# Antibody variants at the sorcin interface

The target is sorcin: MVQRDMSGTLGFNEFKELWAVLNGWRQHFINFDSDRSGTVDPQELQKALTTMGFRLSPQAVTAVAKRYSTHGKITFDDYIACCVKLRALTDSFRRRDTSQQGVVNFPVDAFIQCVMSI

The starting antibody Fv is: VH: EVQLVESGGGLVQPGGSLRLSCAASGFTFSSHDMNWVRQAPGKGLEWVGQIDNKAYDGTTHYAESVKGRFTISRDDSKNSLYLQMNSLKTEDTAVYYCARVAFIYDKGLDYWGQGTTVTVSS VL: DIVMTQTPLSLSVTPGQPASISCKSSQSLINYSGKSNLNWVLQKPGQSPQRLIYEASNRFSGVPDRFSGSGSGTDFTLKISRVEAEDVGVYYCMQNILPTTFGQGTKLEIK

Every structure and effect described here comes from a computational prediction of the interface, and none has been confirmed by experiment.

## Around sorcin's Arg55 and Arg87

The first variant carries HC D33W (HC and LC mark the antibody's heavy and light chains, unprefixed residues are sorcin's, and each chain is numbered sequentially). HC Asp33, in CDR-H1, forms a salt bridge with Arg55. The edit is predicted to be neutral, so the starting sequence remains the working design. Tryptophan lies against Arg55, and HC Asp106 replaces HC Asp52 as a charged partner for the arginine. This rearrangement may offset the missing aspartate.

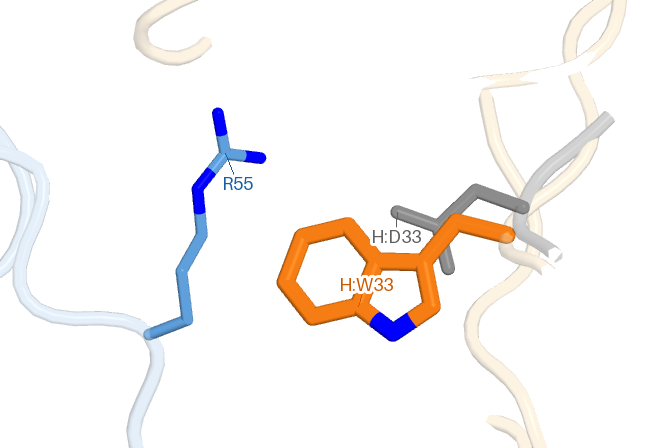
HC D33W beside Arg55, with the old side chain in gray, the new one in orange and sorcin's residues in blue. Here and below, any dashes link polar atoms that lie close in one sampled model; some don't hold up in repeat predictions, and the text doesn't count them.

LC S33I changes a CDR-L1 serine that only grazes Val21 and Arg87. The variant scores level with the working design and is set aside. Isoleucine meets Arg87, Thr90 and Arg94, but the pose shifts and LC Tyr32 loses its contact with Arg87 while gaining others. The gains and losses may simply cancel.

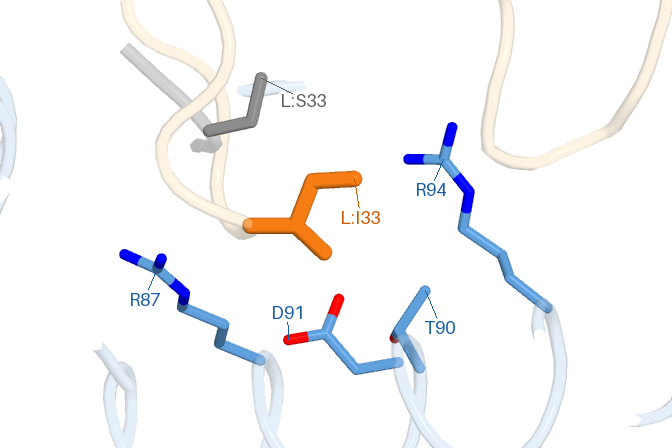
LC S33I with Arg87, Thr90, Asp91 and Arg94.

## CDR-H3 and CDR-L1

HC F103L and HC I104L together alter two CDR-H3 residues that rest against a sorcin loop, at Gln100 and Gly102 respectively. The pair is predicted to be deleterious and is dropped. The variant cannot be placed reliably on sorcin, so there are no new contacts to interpret, and neither edit can be blamed alone.

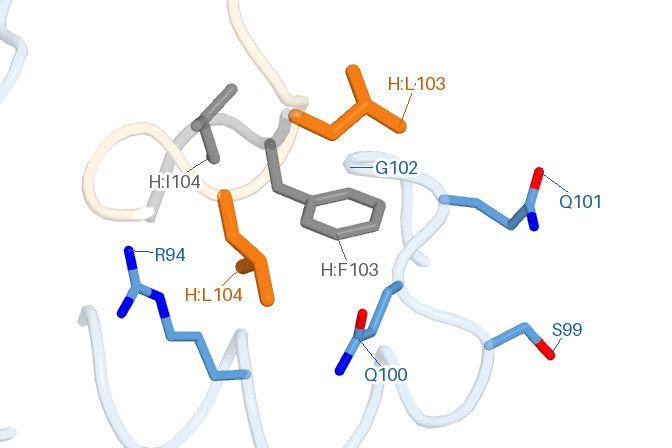
HC F103L and HC I104L near Arg94, Gln100, Gln101 and Gly102.

LC Y32M replaces a tyrosine whose backbone hydrogen bonds to Trp25 and to the backbone of Met52, and which nestles against Phe54, Arg87 and Thr90. This variant scores below the working design, so the tyrosine stays. Its modelled pose is too uncertain to read, though a flexible methionine is plausibly a poor substitute for a broad, rigid ring.

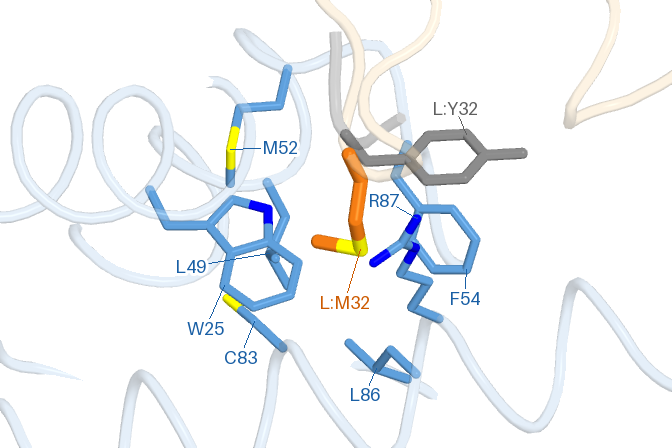
LC Y32M among Trp25, Met52, Phe54 and Arg87.

HC F103S edits just the phenylalanine that leans on Gln100. The variant scores far above the working design and takes its place. Serine keeps the contact with Gln100 and adds a hydrogen bond to it, while nearby HC Tyr105 now settles against Asp97 and Gln100. A compact polar side chain probably suits this polar loop better than a bulky hydrophobic one, and it may leave the tyrosine more room.

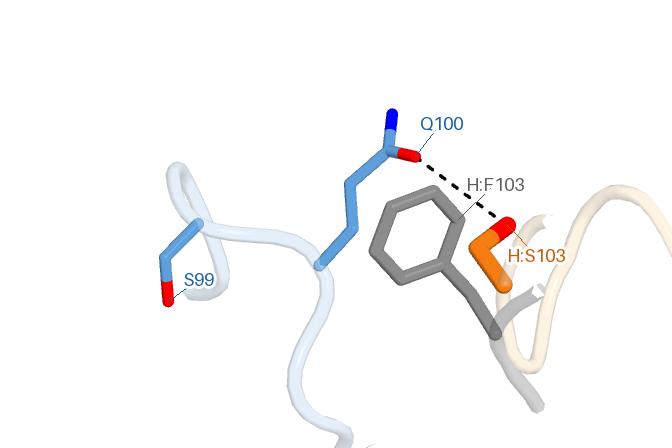
HC F103S next to Ser99 and Gln100.

With HC Ser103 in place, HC I104P changes the neighboring isoleucine, which touches Gly102. The predicted effect is neutral, and isoleucine is retained. Proline spreads across Gln100, Gln101 and Gly102, while LC Tyr32 loses some packing against Met52. Touching more of the loop brings no net gain, perhaps because of that trade.

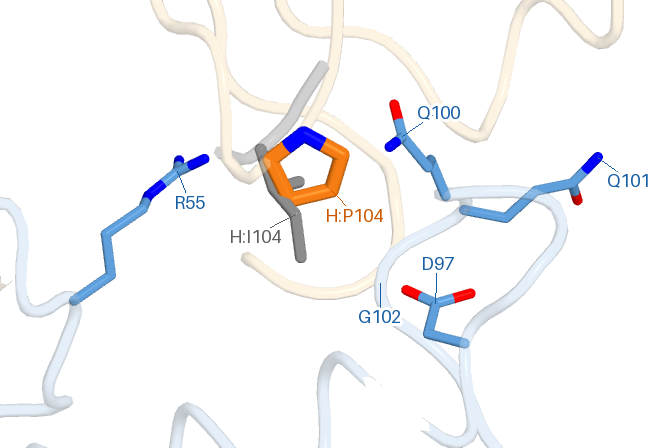
HC I104P with Arg55, Gln100, Gln101 and Gly102.

LC Y32I and LC G34Y come as a pair. The original tyrosine contacts Trp25, Met52, Phe54, Arg87 and Thr90, whereas the glycine hardly reaches Val21. The combination scores below the working design and is not kept. LC Tyr34 lies against Val21, Trp25 and Arg87. LC Ile32 holds on to Met52 and Arg87 and reaches Cys83, but gives up Phe54, Thr90 and the hydrogen bond to Trp25. A ring two positions along seems not to replace the original, although the two effects cannot be separated.

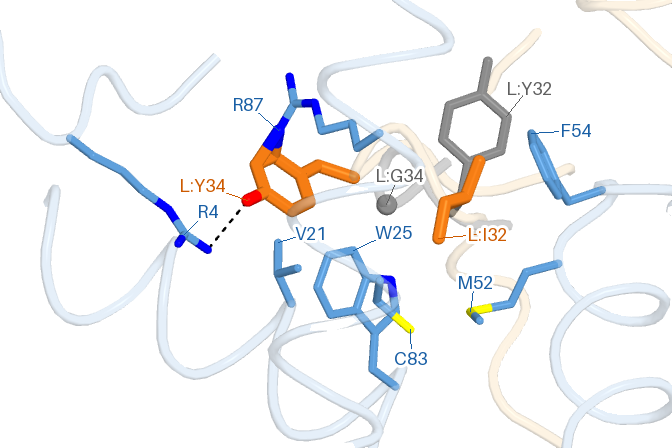
LC Y32I and LC G34Y with Val21, Trp25, Met52, Phe54, Cys83 and Arg87.

## Sorcin's Gly53 loop and Arg94 helix

HC K107Q swaps out a CDR-H3 lysine that hydrogen bonds to the backbone of Gly53. The edit is predicted to be beneficial and joins HC F103S in the working design. Glutamine preserves that bond, and new contacts appear elsewhere: HC Ile104 with Arg55, HC Tyr105 with Thr90, and LC Tyr32 with Gly53. The lysine sits close to Arg55 in the starting model, so a likely explanation is that a neutral donor keeps the hydrogen bond without repelling the arginine.

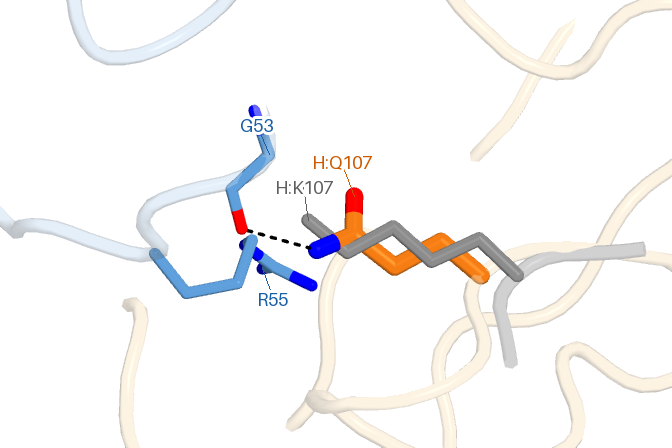
HC K107Q beside Gly53 and Arg55.

HC Y105F and LC Y32R change a tyrosine on each chain. HC Tyr105 lies along Thr90, Arg94, Asp97 and Gln100 and hydrogen bonds to Asp97. LC Tyr32 touches Trp25, the stretch from Met52 to Phe54, Arg87 and Thr90. The variant scores far below the working design and is discarded. No trustworthy pose emerges. Removing a hydroxyl near Asp97 and placing a positive charge near Arg87 could each be costly, but this variant cannot distinguish them.

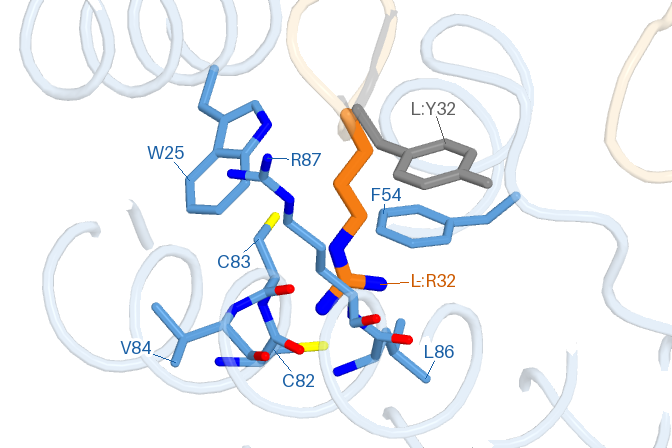
LC Y32R, laid onto the earlier design's pose, with Trp25, Phe54, Cys83, Leu86 and Arg87.

In CDR-H2, HC D52G removes an aspartate that forms a salt bridge with Arg55. The change is predicted to be neutral, and the working design keeps its aspartate. Glycine makes almost no contact with the arginine. This salt bridge appears dispensable, possibly because HC Asp33 still supplies a negative charge there.

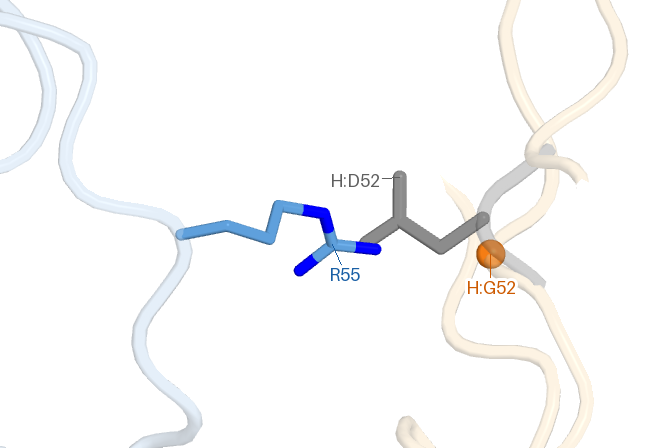
HC D52G next to Arg55.

HC Y105V replaces the tyrosine that spans Thr90, Arg94, Asp97 and Gln100, this time with no accompanying edit. It is predicted to be strongly deleterious and is rejected. Valine reaches only Arg94 and cannot hydrogen bond to Asp97. The losses spread: HC Ile104 leaves Gly102, and the hydrogen bonds from HC Ser31 to Gln101 and from LC Ile30 to His28 disappear. The tyrosine's reach and polar tip probably help seat both chains.

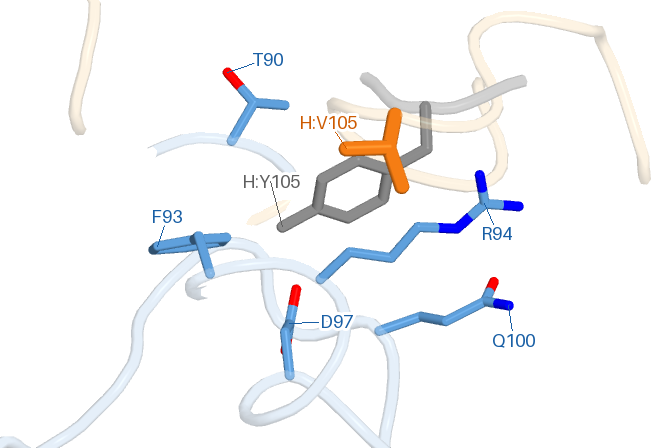
HC Y105V with Thr90, Phe93, Arg94, Asp97 and Gln100.

HC S103N alters the serine that, in the current working design's model, only brushes Gln100. The variant scores about the same, so serine stays. Asparagine rests against Gln100 and hydrogen bonds to it, while HC Tyr105 loses its own contact there. The position seems to accept modestly sized polar side chains beyond serine.

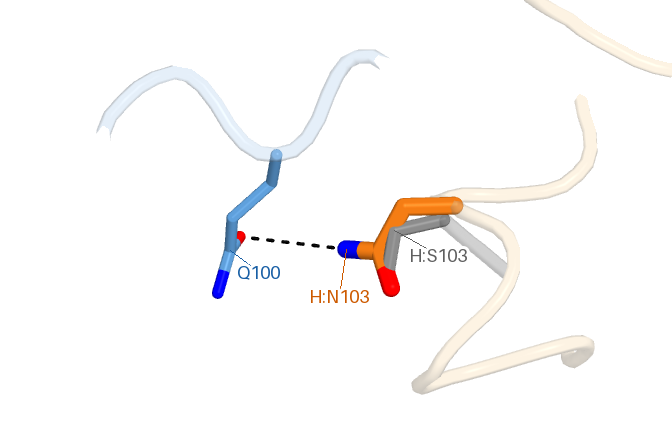
HC S103N beside Gln100.

## CDR-L1 against Trp25 and Met52

LC S33Y puts an aromatic ring in place of the serine at the fringe of Val21 and Arg87. The edit is predicted to be neutral and is not carried forward. Even tyrosine only skims Val21, Arg87 and Arg94. Taken with the earlier isoleucine variant, this suggests that extra bulk here is tolerated but adds little.

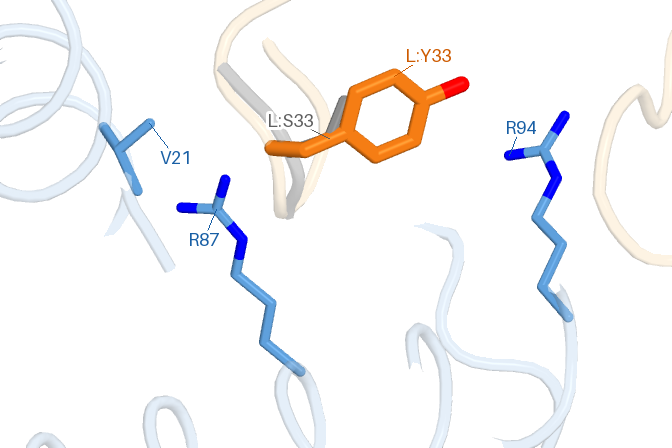
LC S33Y near Val21, Arg87 and Arg94.

LC Y32F removes just the hydroxyl from the tyrosine that hydrogen bonds to Trp25 and sits among Met52, Gly53, Phe54, Arg87 and Thr90. The result scores below the working design, which stays unchanged. Phenylalanine keeps the packing and the backbone bond with Met52, but the bond to Trp25 is lost, as is the contact between HC Ile104 and Arg55. Because the Trp25 bond involves the antibody's backbone, the hydroxyl may matter indirectly, by influencing how the residue sits.

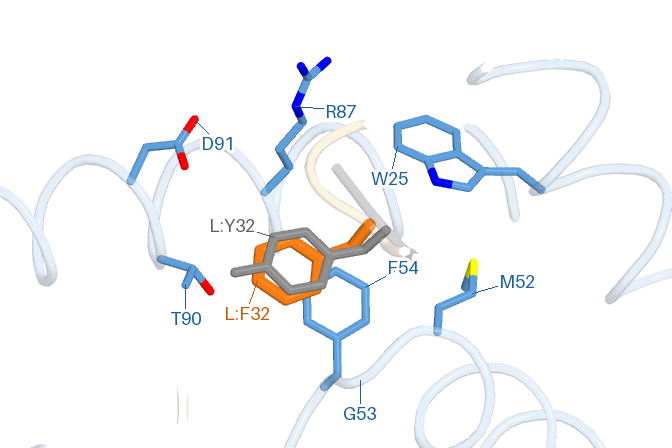
LC Y32F among Trp25, Met52, Gly53, Phe54, Arg87 and Thr90.

LC I30L and LC N31Y edit the two preceding positions. The isoleucine touches Gly24 and hydrogen bonds through its backbone to His28, while the asparagine has only glancing contact with Trp25 and Met52. The pair scores on a par with the working design and is left behind. Leucine keeps the His28 bond but loses Gly24, and the new tyrosine meets Met52 and Gly53. HC Ser103 also regains its hydrogen bond to Gln100. A loss at one position may balance the gains at others.

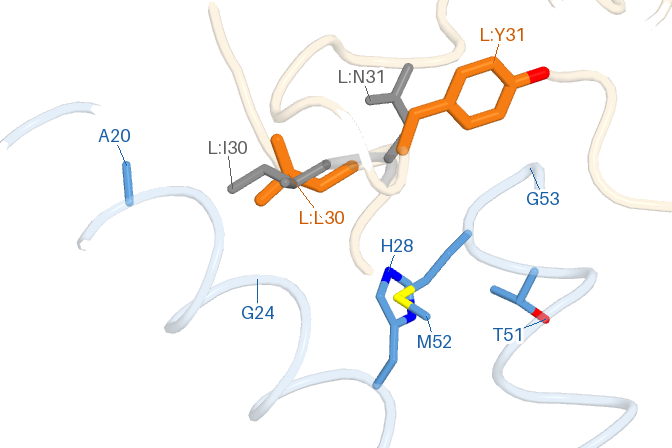
LC I30L and LC N31Y with Gly24, His28, Met52 and Gly53.

LC Y32K substitutes lysine for the tyrosine that bridges from Met52, Gly53 and Phe54 to Arg87 and Thr90. This variant scores far below the working design and is dropped. Both backbone hydrogen bonds survive, along with packing against Met52 and Phe54, but the contacts with Gly53, Arg87 and Thr90 vanish. CDR-H3 also loses contacts with Gly53, Arg55 and Thr90, despite a gain at Gln100. The backbone bonds are evidently not enough: lysine lacks the ring's flat surface, and its charge is probably unwelcome near Arg87.

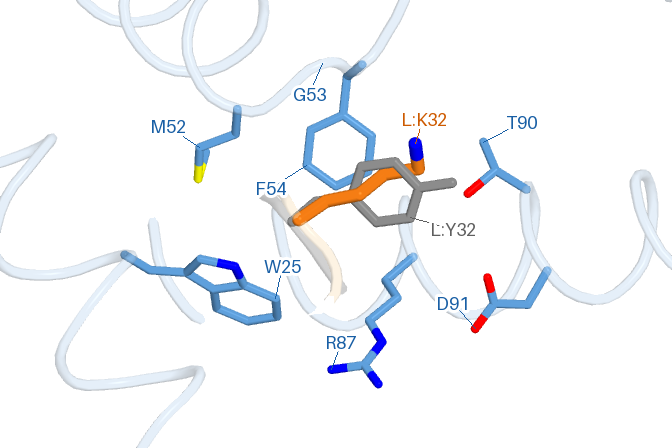
LC Y32K with Trp25, Met52, Gly53, Phe54, Arg87 and Thr90.

LC I30Y and LC N31Q replace the isoleucine that contacts Gly24 and His28 and the asparagine that sits at the edge of Trp25 and Met52. Together they are predicted to be beneficial, and both enter the working design. LC Tyr30 keeps Gly24 and the backbone bond to His28 while extending to Gln27. LC Gln31 rests against Met52, and HC Ser103 hydrogen bonds to Gln100. Unlike the earlier pair at these positions, this one adds contact without surrendering Gly24. That may explain the gain, though neither edit is tested alone.

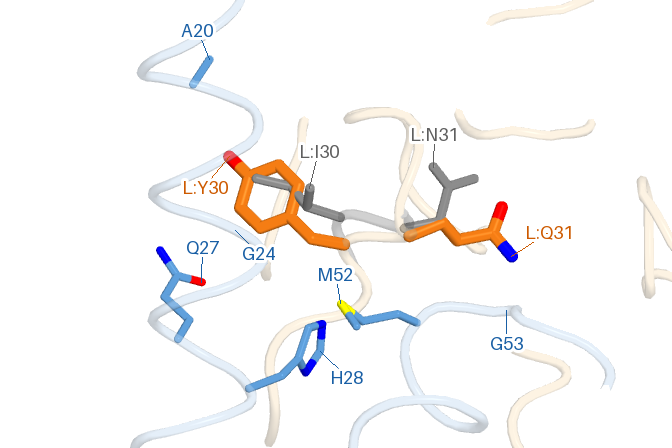
LC I30Y and LC N31Q with Gly24, Gln27, His28 and Met52.

## The whole interface

The best design overall combines HC F103S, HC K107Q, LC I30Y and LC N31Q. It scores far above the starting design, and its interface is predicted with confidence.

Its sequence is: VH: EVQLVESGGGLVQPGGSLRLSCAASGFTFSSHDMNWVRQAPGKGLEWVGQIDNKAYDGTTHYAESVKGRFTISRDDSKNSLYLQMNSLKTEDTAVYYCARVASIYDQGLDYWGQGTTVTVSS VL: DIVMTQTPLSLSVTPGQPASISCKSSQSLYQYSGKSNLNWVLQKPGQSPQRLIYEASNRFSGVPDRFSGSGSGTDFTLKISRVEAEDVGVYYCMQNILPTTFGQGTKLEIK

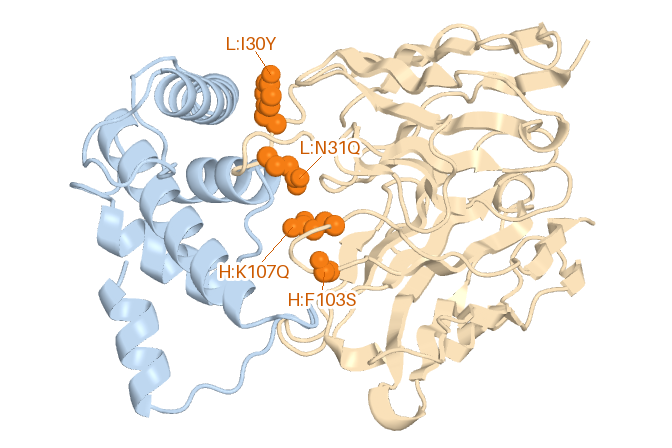
The final complex, with sorcin in pale blue, the antibody in pale orange and the side chains that differ from the start as orange spheres.

The predictions favor an interface built on two tyrosines. LC Tyr32 fits between the segment from Met52 to Phe54 and the helix bearing Arg87 and Thr90, and even phenylalanine falls short there. HC Tyr105 stretches from Thr90 to Gln100 and hydrogen bonds to Asp97, a role that valine cannot fill.

Around them, the models prefer uncharged polar side chains facing sorcin's loops: serine or asparagine at HC 103 beside Gln100, and glutamine at HC 107 beside Gly53. They also favor tyrosine and glutamine together at LC 30 and 31, covering Gly24, Gln27 and Met52. HC Asp33 and HC Asp52 pair with Arg55, although each tolerates the single replacement tried, and extra contact at LC 33 or HC 104 brings no predicted benefit.

The predictions argue against replacing either central tyrosine, placing a bulky hydrophobic residue at HC 103, or bringing positive charge close to sorcin's Arg55 or Arg87.